Q: The target is an HTH luxR-type domain-containing protein from unclassified Acidobacteriota, possibly just one domain of it: MERNQPGALNLESVTRKFRLTKRETETVKLLLQDLSTKQIASRMDISPNTAKAFLRSVMIKVGAENRTGIIARLLQASKAMNGEGLL

The starting antibody Fv, numbered sequentially along each chain, is: VH: QVQLVQSGAEVKKPGSSVKVSCKASGGSIEFEFIGWVRQAPGQGLEWVGSVVPKNGKANYARKFQGRVTITADKSSNIAYMELTSLRFEDTAVYYCARIQIGSDDPDSPDDDFLNLVWGQGTTVTVSS VL: QSALTQPPSASGSPGQSVTISCTGTYNDIDDEQDISWYQQHAGKVPKLMIFEDSRRPSGVPDRFSGSKSGNTASLTVSGLQAEDEADYYCSSLDANNFLPVFGGGTKLTVL

Here is the predicted structure of the unmutated complex.
Amino acid sequence: MERNQPGALNLESVTRKFRLTKRETETVKLLLQDLSTKQIASRMDISPNTAKAFLRSVMIKVGAENRTGIIARLLQASKAMNGEGLL
Amino acid sequence: QVQLVQSGAEVKKPGSSVKVSCKASGGSIEFEFIGWVRQAPGQGLEWVGSVVPKNGKANYARKFQGRVTITADKSSNIAYMELTSLRFEDTAVYYCARIQIGSDDPDSPDDDFLNLVWGQGTTVTVSS
Amino acid sequence: QSALTQPPSASGSPGQSVTISCTGTYNDIDDEQDISWYQQHAGKVPKLMIFEDSRRPSGVPDRFSGSKSGNTASLTVSGLQAEDEADYYCSSLDANNFLPVFGGGTKLTVL
Repeated sequence: MERNQPGALNLESVTRKFRLTKRETETVKLLLQDLSTKQIASRMDISPNTAKAFLRSVMIKVGAENRTGIIARLLQASKAMNGEGLL
Repeated sequence: QVQLVQSGAEVKKPGSSVKVSCKASGGSIEFEFIGWVRQAPGQGLEWVGSVVPKNGKANYARKFQGRVTITADKSSNIAYMELTSLRFEDTAVYYCARIQIGSDDPDSPDDDFLNLVWGQGTTVTVSS
Repeated sequence: QSALTQPPSASGSPGQSVTISCTGTYNDIDDEQDISWYQQHAGKVPKLMIFEDSRRPSGVPDRFSGSKSGNTASLTVSGLQAEDEADYYCSSLDANNFLPVFGGGTKLTVL
């Protein structure tokens, strides 16, 4: 691993892997900023119930049981891709 | 623009079983939520249950627990609802529905809402 | 029994306005739940008329309006026309498990 490699999540690769929509990707970006569901909804100009639906859809796509699990699955997938990308 | 087309009408005897199919076209159901709603003659809409085709996880309304099985075959793009130990009060129109959760088309004015998109319905008649 | 309560019927003459109520019970409607309204003509599938309490899908005329205050949602049909005679259902969808709840329905009669 090179010292200048970022530790940040590679969201483009991960959204492609899990086939996230643009709105689902936007929801994930806001989730990664530790925003609440209400804050996500406000930022996206949607109802809180619709924001919950986007989060639920992401959980299904990445195979997570809850919000924390979303982040864990995305980070896990990103790390695997970064290691394989060096090959 | 996933469209749902259901199997034809069924006439069944009490104590038997029925299996209704719901075929999707215009897109994959893999990541969808496919639900079932019934409506007895002259009555309102009643949720039966749902399935997520990707992982096969199903949820059933308490009233139907133990008598209903909802499945999906994502390779054929078909969802199924099987109801067993049929009773006269199970006579109803059974609708499959998908839960629409926005769109990834940035030009769509309807991409930020949550609703049900319905199949045409399947009439199940339970009579002796 | 439905957890969303609607009057079983409503009526009005052509050109009038009719309002149909939808009242939740404990755990069915809260500040964050959205109400949808479906129209169903006899023998037809339900059609979405209102979503997110007050929004209209494309193709639904603006004489159909929705609102929500506290634990009660309302559908108002203004400029009543004969083709508005149908059953109307309110619904909420629990986004955590995608579990819809339907009101008992209101038969709207145009006199």

A: All structures and outcomes here are computed predictions, and none is a laboratory measurement.

Q: Good or bad for binding: heavy-chain p.Glu30Ser/p.Lys54Glu?

A: Bad, by prediction. In CDR-H1, Glu30 forms a salt bridge with target Arg19, while CDR-H2's Lys54 rests against target Ile60. The variant has no reliable pose, so losing the charge pair is only a possible cause. The starting design remains the template.

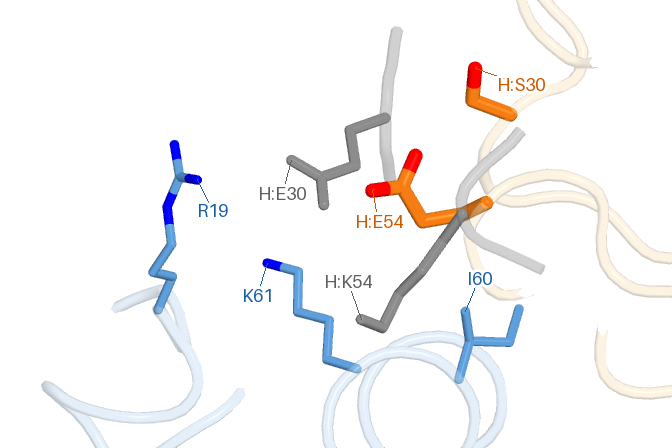
Heavy-chain p.Glu30Ser/p.Lys54Glu near target Arg19, Ile60 and Lys61, with old side chains gray, new ones orange and target residues blue. These views use one predicted model apiece and draw its polar contacts as dashes; the description keeps to bonds found in a majority of the models.

Q: Does heavy-chain p.Asp112Glu with light-chain p.Asn96Asp impair binding?

A: No, predicted binding improves, and this becomes the template. CDR-H3 position 112 gives up a salt bridge with target Arg23 and contact with target Ile46. CDR-L3 position 96 keeps its backbone hydrogen bond to target Arg56. These contacts don't explain the gain.

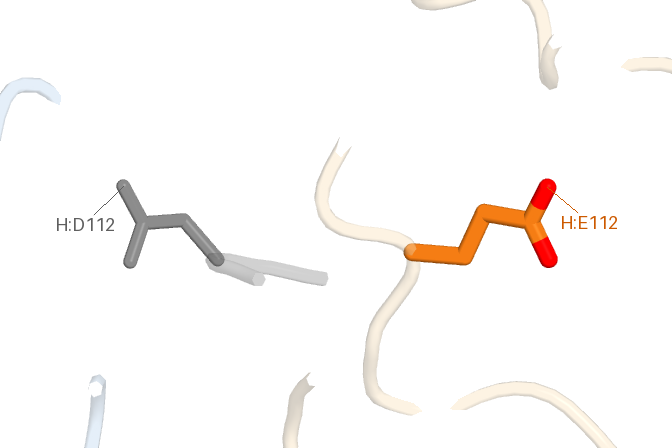
Heavy-chain p.Asp112Glu, with no target residue close enough to draw.

Q: Does heavy-chain p.Gly102Arg/p.Phe113Asn favour binding or disfavour it?

A: It strongly disfavours it in the prediction, leaving no dependable pose. Both lie in CDR-H3. Gly102 has no stable contact, but Phe113 covers target Ile46, Thr50 and Phe54, a patch that small, polar asparagine probably suits poorly. Arginine's bulk could also be responsible.

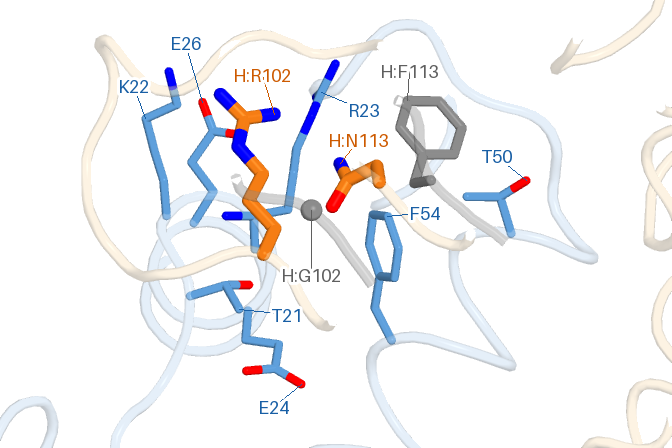
Heavy-chain p.Gly102Arg/p.Phe113Asn with target residues including Arg23, Thr50 and Phe54.

Q: Is binding better after light-chain p.Asp34Asn, or not?

A: Better, as modelled, so it joins the template. This CDR-L1 residue keeps its hydrogen bond to target Ser47 and adds one to target Asn49. An amide can donate as well as accept hydrogen bonds, which may suit this uncharged polar patch. Heavy-chain Ser108 also gains a backbone hydrogen bond with target Lys22.

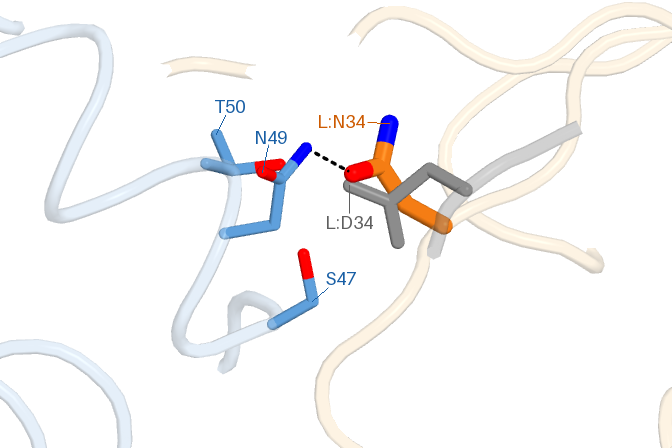
Light-chain p.Asp34Asn beside target Ser47, Asn49 and Thr50.

Q: Suppose someone swapped in light-chain p.Asp94Trp/p.Asp96Thr. Would that be an upgrade?

A: No, a large predicted downgrade. In CDR-L3, position 94 only grazes target Asn49 with either side chain. Asp96, however, now forms a salt bridge with target Lys52, which neutral threonine cannot replace. Light-chain Glu52 also loses its hydrogen bond to target Ser47. Either swap could contribute.

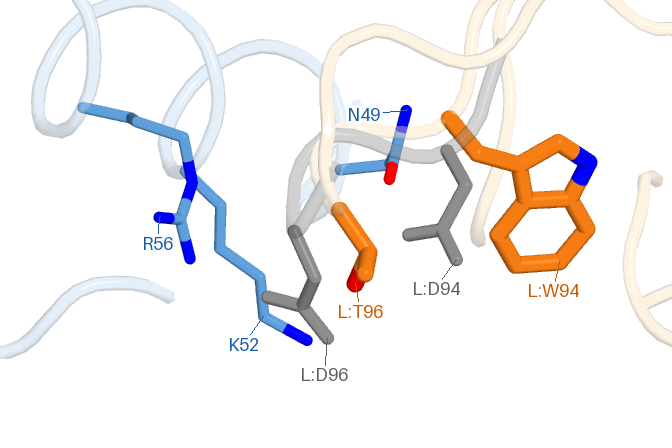
Light-chain p.Asp94Trp/p.Asp96Thr near target Asn49, Lys52 and Arg56.

Q: Is heavy-chain p.Gly102Asn with light-chain p.Phe98Val good or bad for binding?

A: Very bad, computationally, with no trustworthy pose. Gly102 brushes target Thr21, and CDR-L3's Phe98 lies against target Ala53 and Arg56. Valine may be too short to fill that space, and asparagine may restrict the heavy-chain loop.

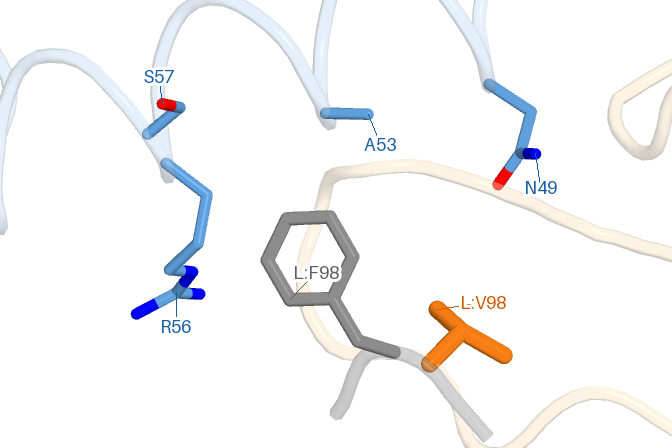
Light-chain p.Phe98Val with target Asn49, Ala53, Arg56 and Ser57.

Q: Is binding impaired by heavy-chain p.Phe113Tyr with light-chain p.Leu93Phe?

A: No, it is predicted to improve, and both enter the template. Tyr113 keeps the ring's contacts with target Arg23, Thr50 and Phe54, though not Ile46. CDR-L3's Phe93 retains a backbone hydrogen bond to target Asn49 and newly reaches target Ala53. Heavy-chain Leu114 also meets target Phe54. Fuller packing plausibly outweighs the losses, which include light-chain Asn34's bond to target Ser47, but neither swap can be credited alone.

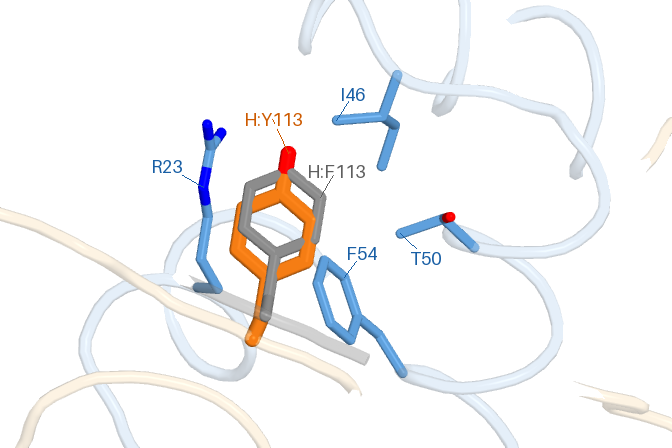
Heavy-chain p.Phe113Tyr among target Arg23, Ile46, Thr50 and Phe54.

Q: Would heavy-chain p.Pro109Asp with light-chain p.Arg55Lys favour binding or disfavour it?

A: Predicted binding is heavily disfavoured. CDR-L2's Arg55 sits near the like-charged target Arg23, whereas lysine just skims target Asp45. Position 109 makes no lasting contact either way, but proline may brace CDR-H3, since heavy-chain Tyr113 loses target Arg23.

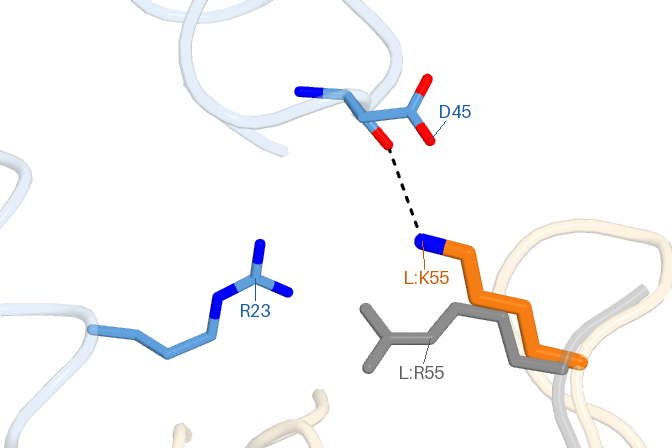
Light-chain p.Arg55Lys near target Arg23 and Asp45.

Q: Is binding better with light-chain p.Asn34Asp, or not?

A: Not better; it is predicted to be far worse. Asn34 hydrogen-bonds to target Asn49 and Thr50, while aspartate bonds to target Ser47 and Thr50. Heavy-chain Ile101 and Tyr113 also lose target Ser57 and Arg23, respectively. This lone reversal supports a preference for the neutral amide.

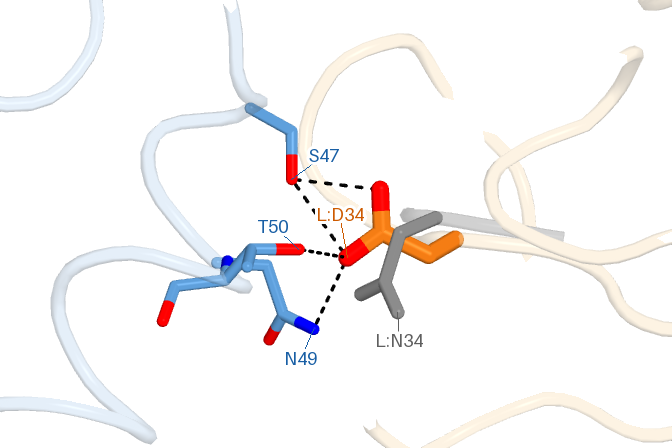
Light-chain p.Asn34Asp beside target Ser47, Asn49 and Thr50.

Q: Would light-chain p.Asn34Asp/p.Arg55Lys be an upgrade?

A: No, a steep downgrade in the model. Asp34 again trades target Asn49 for Ser47, and Lys55 leaves a positive charge beside target Arg23. Since aspartate does comparable harm alone, lysine's own effect is unclear.

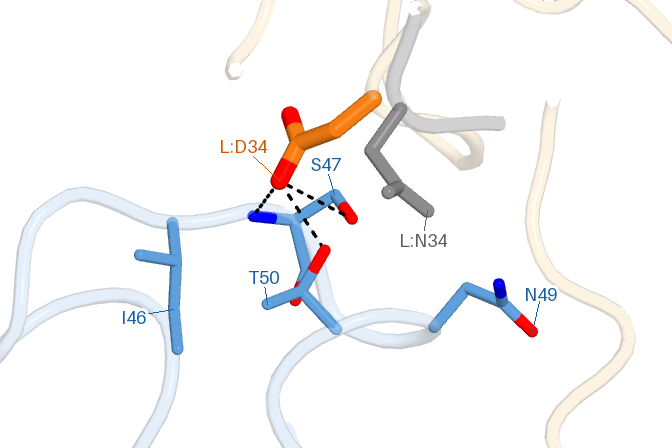
Light-chain p.Asn34Asp with target Ile46, Ser47, Asn49 and Thr50.

Q: Good or bad for binding: heavy-chain p.Asp111Tyr?

A: Bad, the prediction says. CDR-H3's Asp111 forms a salt bridge with target Arg23, whereas tyrosine merely leans on it. Heavy-chain Ser103 also loses its backbone bond to target Lys22. Charge seems more useful here than bulk.

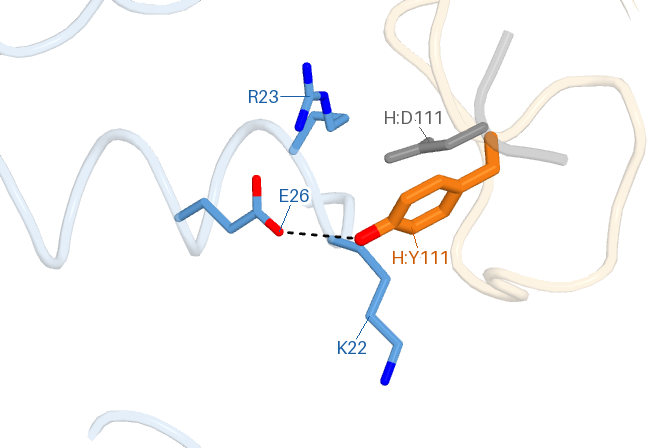
Heavy-chain p.Asp111Tyr near target Lys22, Arg23 and Glu26.

Q: Does light-chain p.Asn34Asp/p.Phe98Ile impair binding?

A: Yes, predicted binding is impaired. Asp34 bonds only to target Ser47. Phe98 spans target Ala53, Arg56 and Ser57, but isoleucine reaches just Arg56. The drop is milder than with aspartate alone, perhaps because of new contacts elsewhere, such as heavy-chain Lys54 against target Ile60.

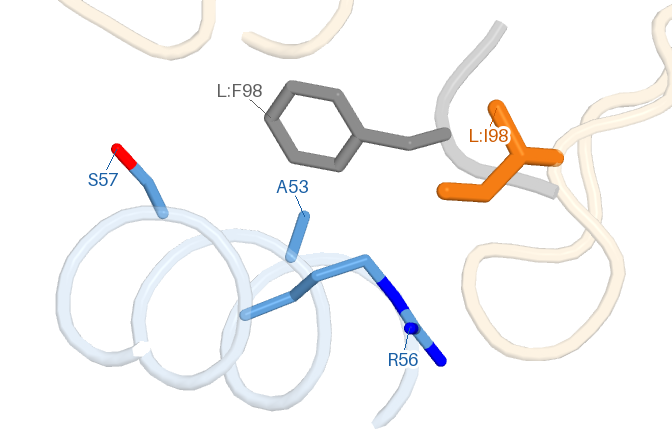
Light-chain p.Phe98Ile with target Ala53, Arg56 and Ser57.

Q: Does heavy-chain p.Glu32Gln with light-chain p.Phe98Ile favour binding or disfavour it?

A: It disfavours it, as computed. CDR-H1 position 32 has no consistent contact before or after. Ile98 again touches only target Arg56, the pose shifts, and heavy-chain Phe31 and Phe33 lose target Phe18 and Ser57, respectively. The broad ring may help seat the antibody, though the swaps aren't separated.

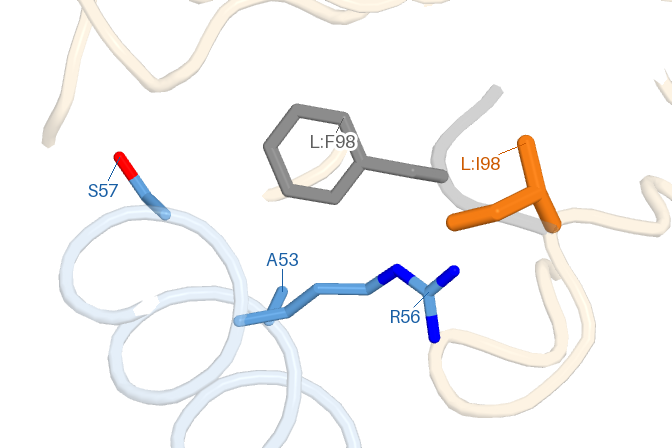
Light-chain p.Phe98Ile beside target Ala53, Arg56 and Ser57.

Q: After heavy-chain p.Gly102Ser, is binding better or not?

A: Not better; the modelled result is much worse. Glycine's faint contact with target Thr21 disappears, as do the backbone hydrogen bonds from its neighbours, Ile101 to target Thr21 and Ser103 to target Lys22. The loop probably needs glycine's small size or backbone freedom, which also fits the arginine and asparagine variants.

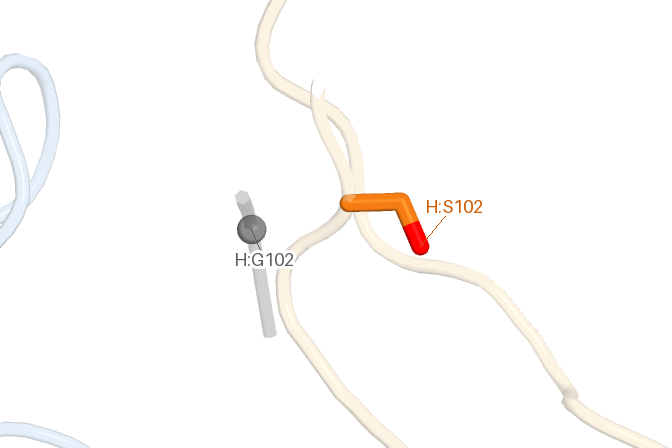
Heavy-chain p.Gly102Ser, with no target residue near enough to show.

Q: Suppose someone swapped in heavy-chain p.Pro109Asp with light-chain p.Asn34Asp. Is that an upgrade?

A: No, a major predicted downgrade. Position 109 still makes no firm contact. Asp34 touches target Asn49 but hydrogen-bonds only to target Ser47, and heavy-chain Phe33 loses target Ser57 and Ile60. Asp34 alone could account for the decline.

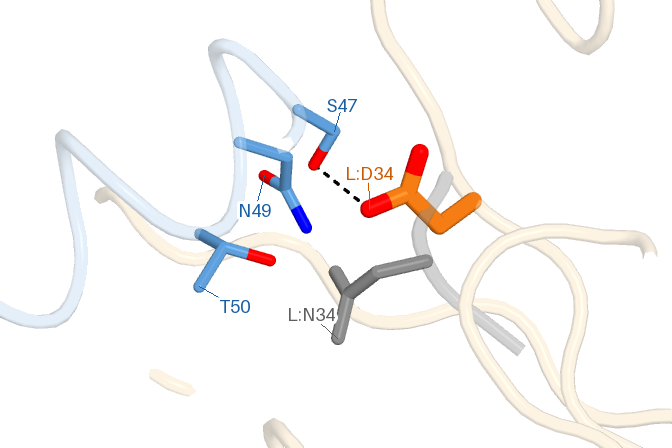
Light-chain p.Asn34Asp near target Ser47, Asn49 and Thr50.

Q: Good or bad for binding: heavy-chain p.Glu32Gln with light-chain p.Asn34Asp?

A: Very bad, according to the model. Gln32, like glutamate, makes no regular contact. Asp34 exchanges the bonds to target Asn49 and Thr50 for one to target Ser47, and heavy-chain Ile101 loses its backbone bond to target Thr21. Aspartate is again the likelier cause.

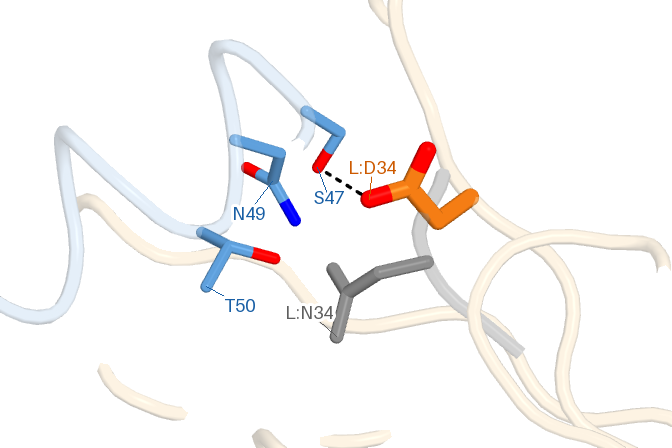
Light-chain p.Asn34Asp alongside target Ser47, Asn49 and Thr50.

Q: Which design is best overall?

A: The template carrying heavy-chain p.Asp112Glu/p.Phe113Tyr and light-chain p.Asp34Asn/p.Leu93Phe/p.Asn96Asp. It is predicted to bind far better than the start, with moderate confidence in its interface.

Its sequence is: VH: QVQLVQSGAEVKKPGSSVKVSCKASGGSIEFEFIGWVRQAPGQGLEWVGSVVPKNGKANYARKFQGRVTITADKSSNIAYMELTSLRFEDTAVYYCARIQIGSDDPDSPDDEYLNLVWGQGTTVTVSS VL: QSALTQPPSASGSPGQSVTISCTGTYNDIDDEQNISWYQQHAGKVPKLMIFEDSRRPSGVPDRFSGSKSGNTASLTVSGLQAEDEADYYCSSFDADNFLPVFGGGTKLTVL

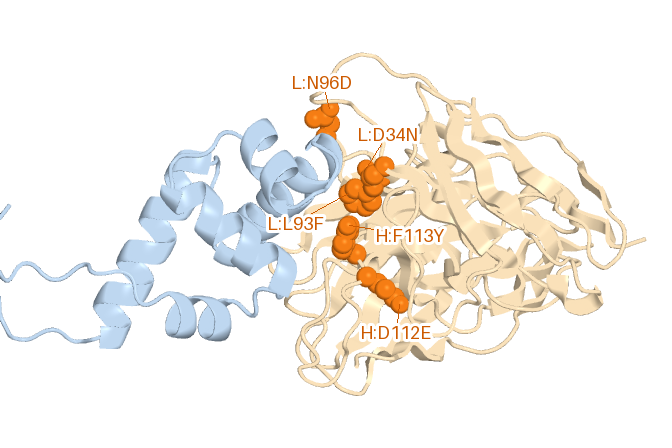
The final complex, with the target pale blue, the binder pale orange and side chains that differ from the start as orange spheres.

Q: What does this target want from a binder?

A: The predictions favour aromatic and hydrophobic side chains along the target's Thr50 to Lys61 stretch. Heavy-chain Ile101, Tyr113 and Leu114 surround target Phe54, light-chain Phe93 and Phe98 cover target Ala53, and heavy-chain Phe31, Phe33 and Val52 extend the packing to target Ile60 and Lys61.

They also favour acids facing positive charges: heavy-chain Asp111 at target Arg23, and light-chain Asp96 at target Lys52. Hydrogen bonds come from light-chain Glu52 to target Ser47 and Thr50, and from neutral light-chain Asn34 to target Asn49 and Thr50. Heavy-chain Gly102 appears to let CDR-H3's backbone bond with target Thr21 and Lys22.

The clearest swaps to avoid are replacing that glycine, putting aspartate at light-chain 34, and trading heavy-chain Asp111 for tyrosine. Paired swaps also suggest caution about losing heavy-chain Pro109 or the rings at heavy-chain 113 and light-chain 98.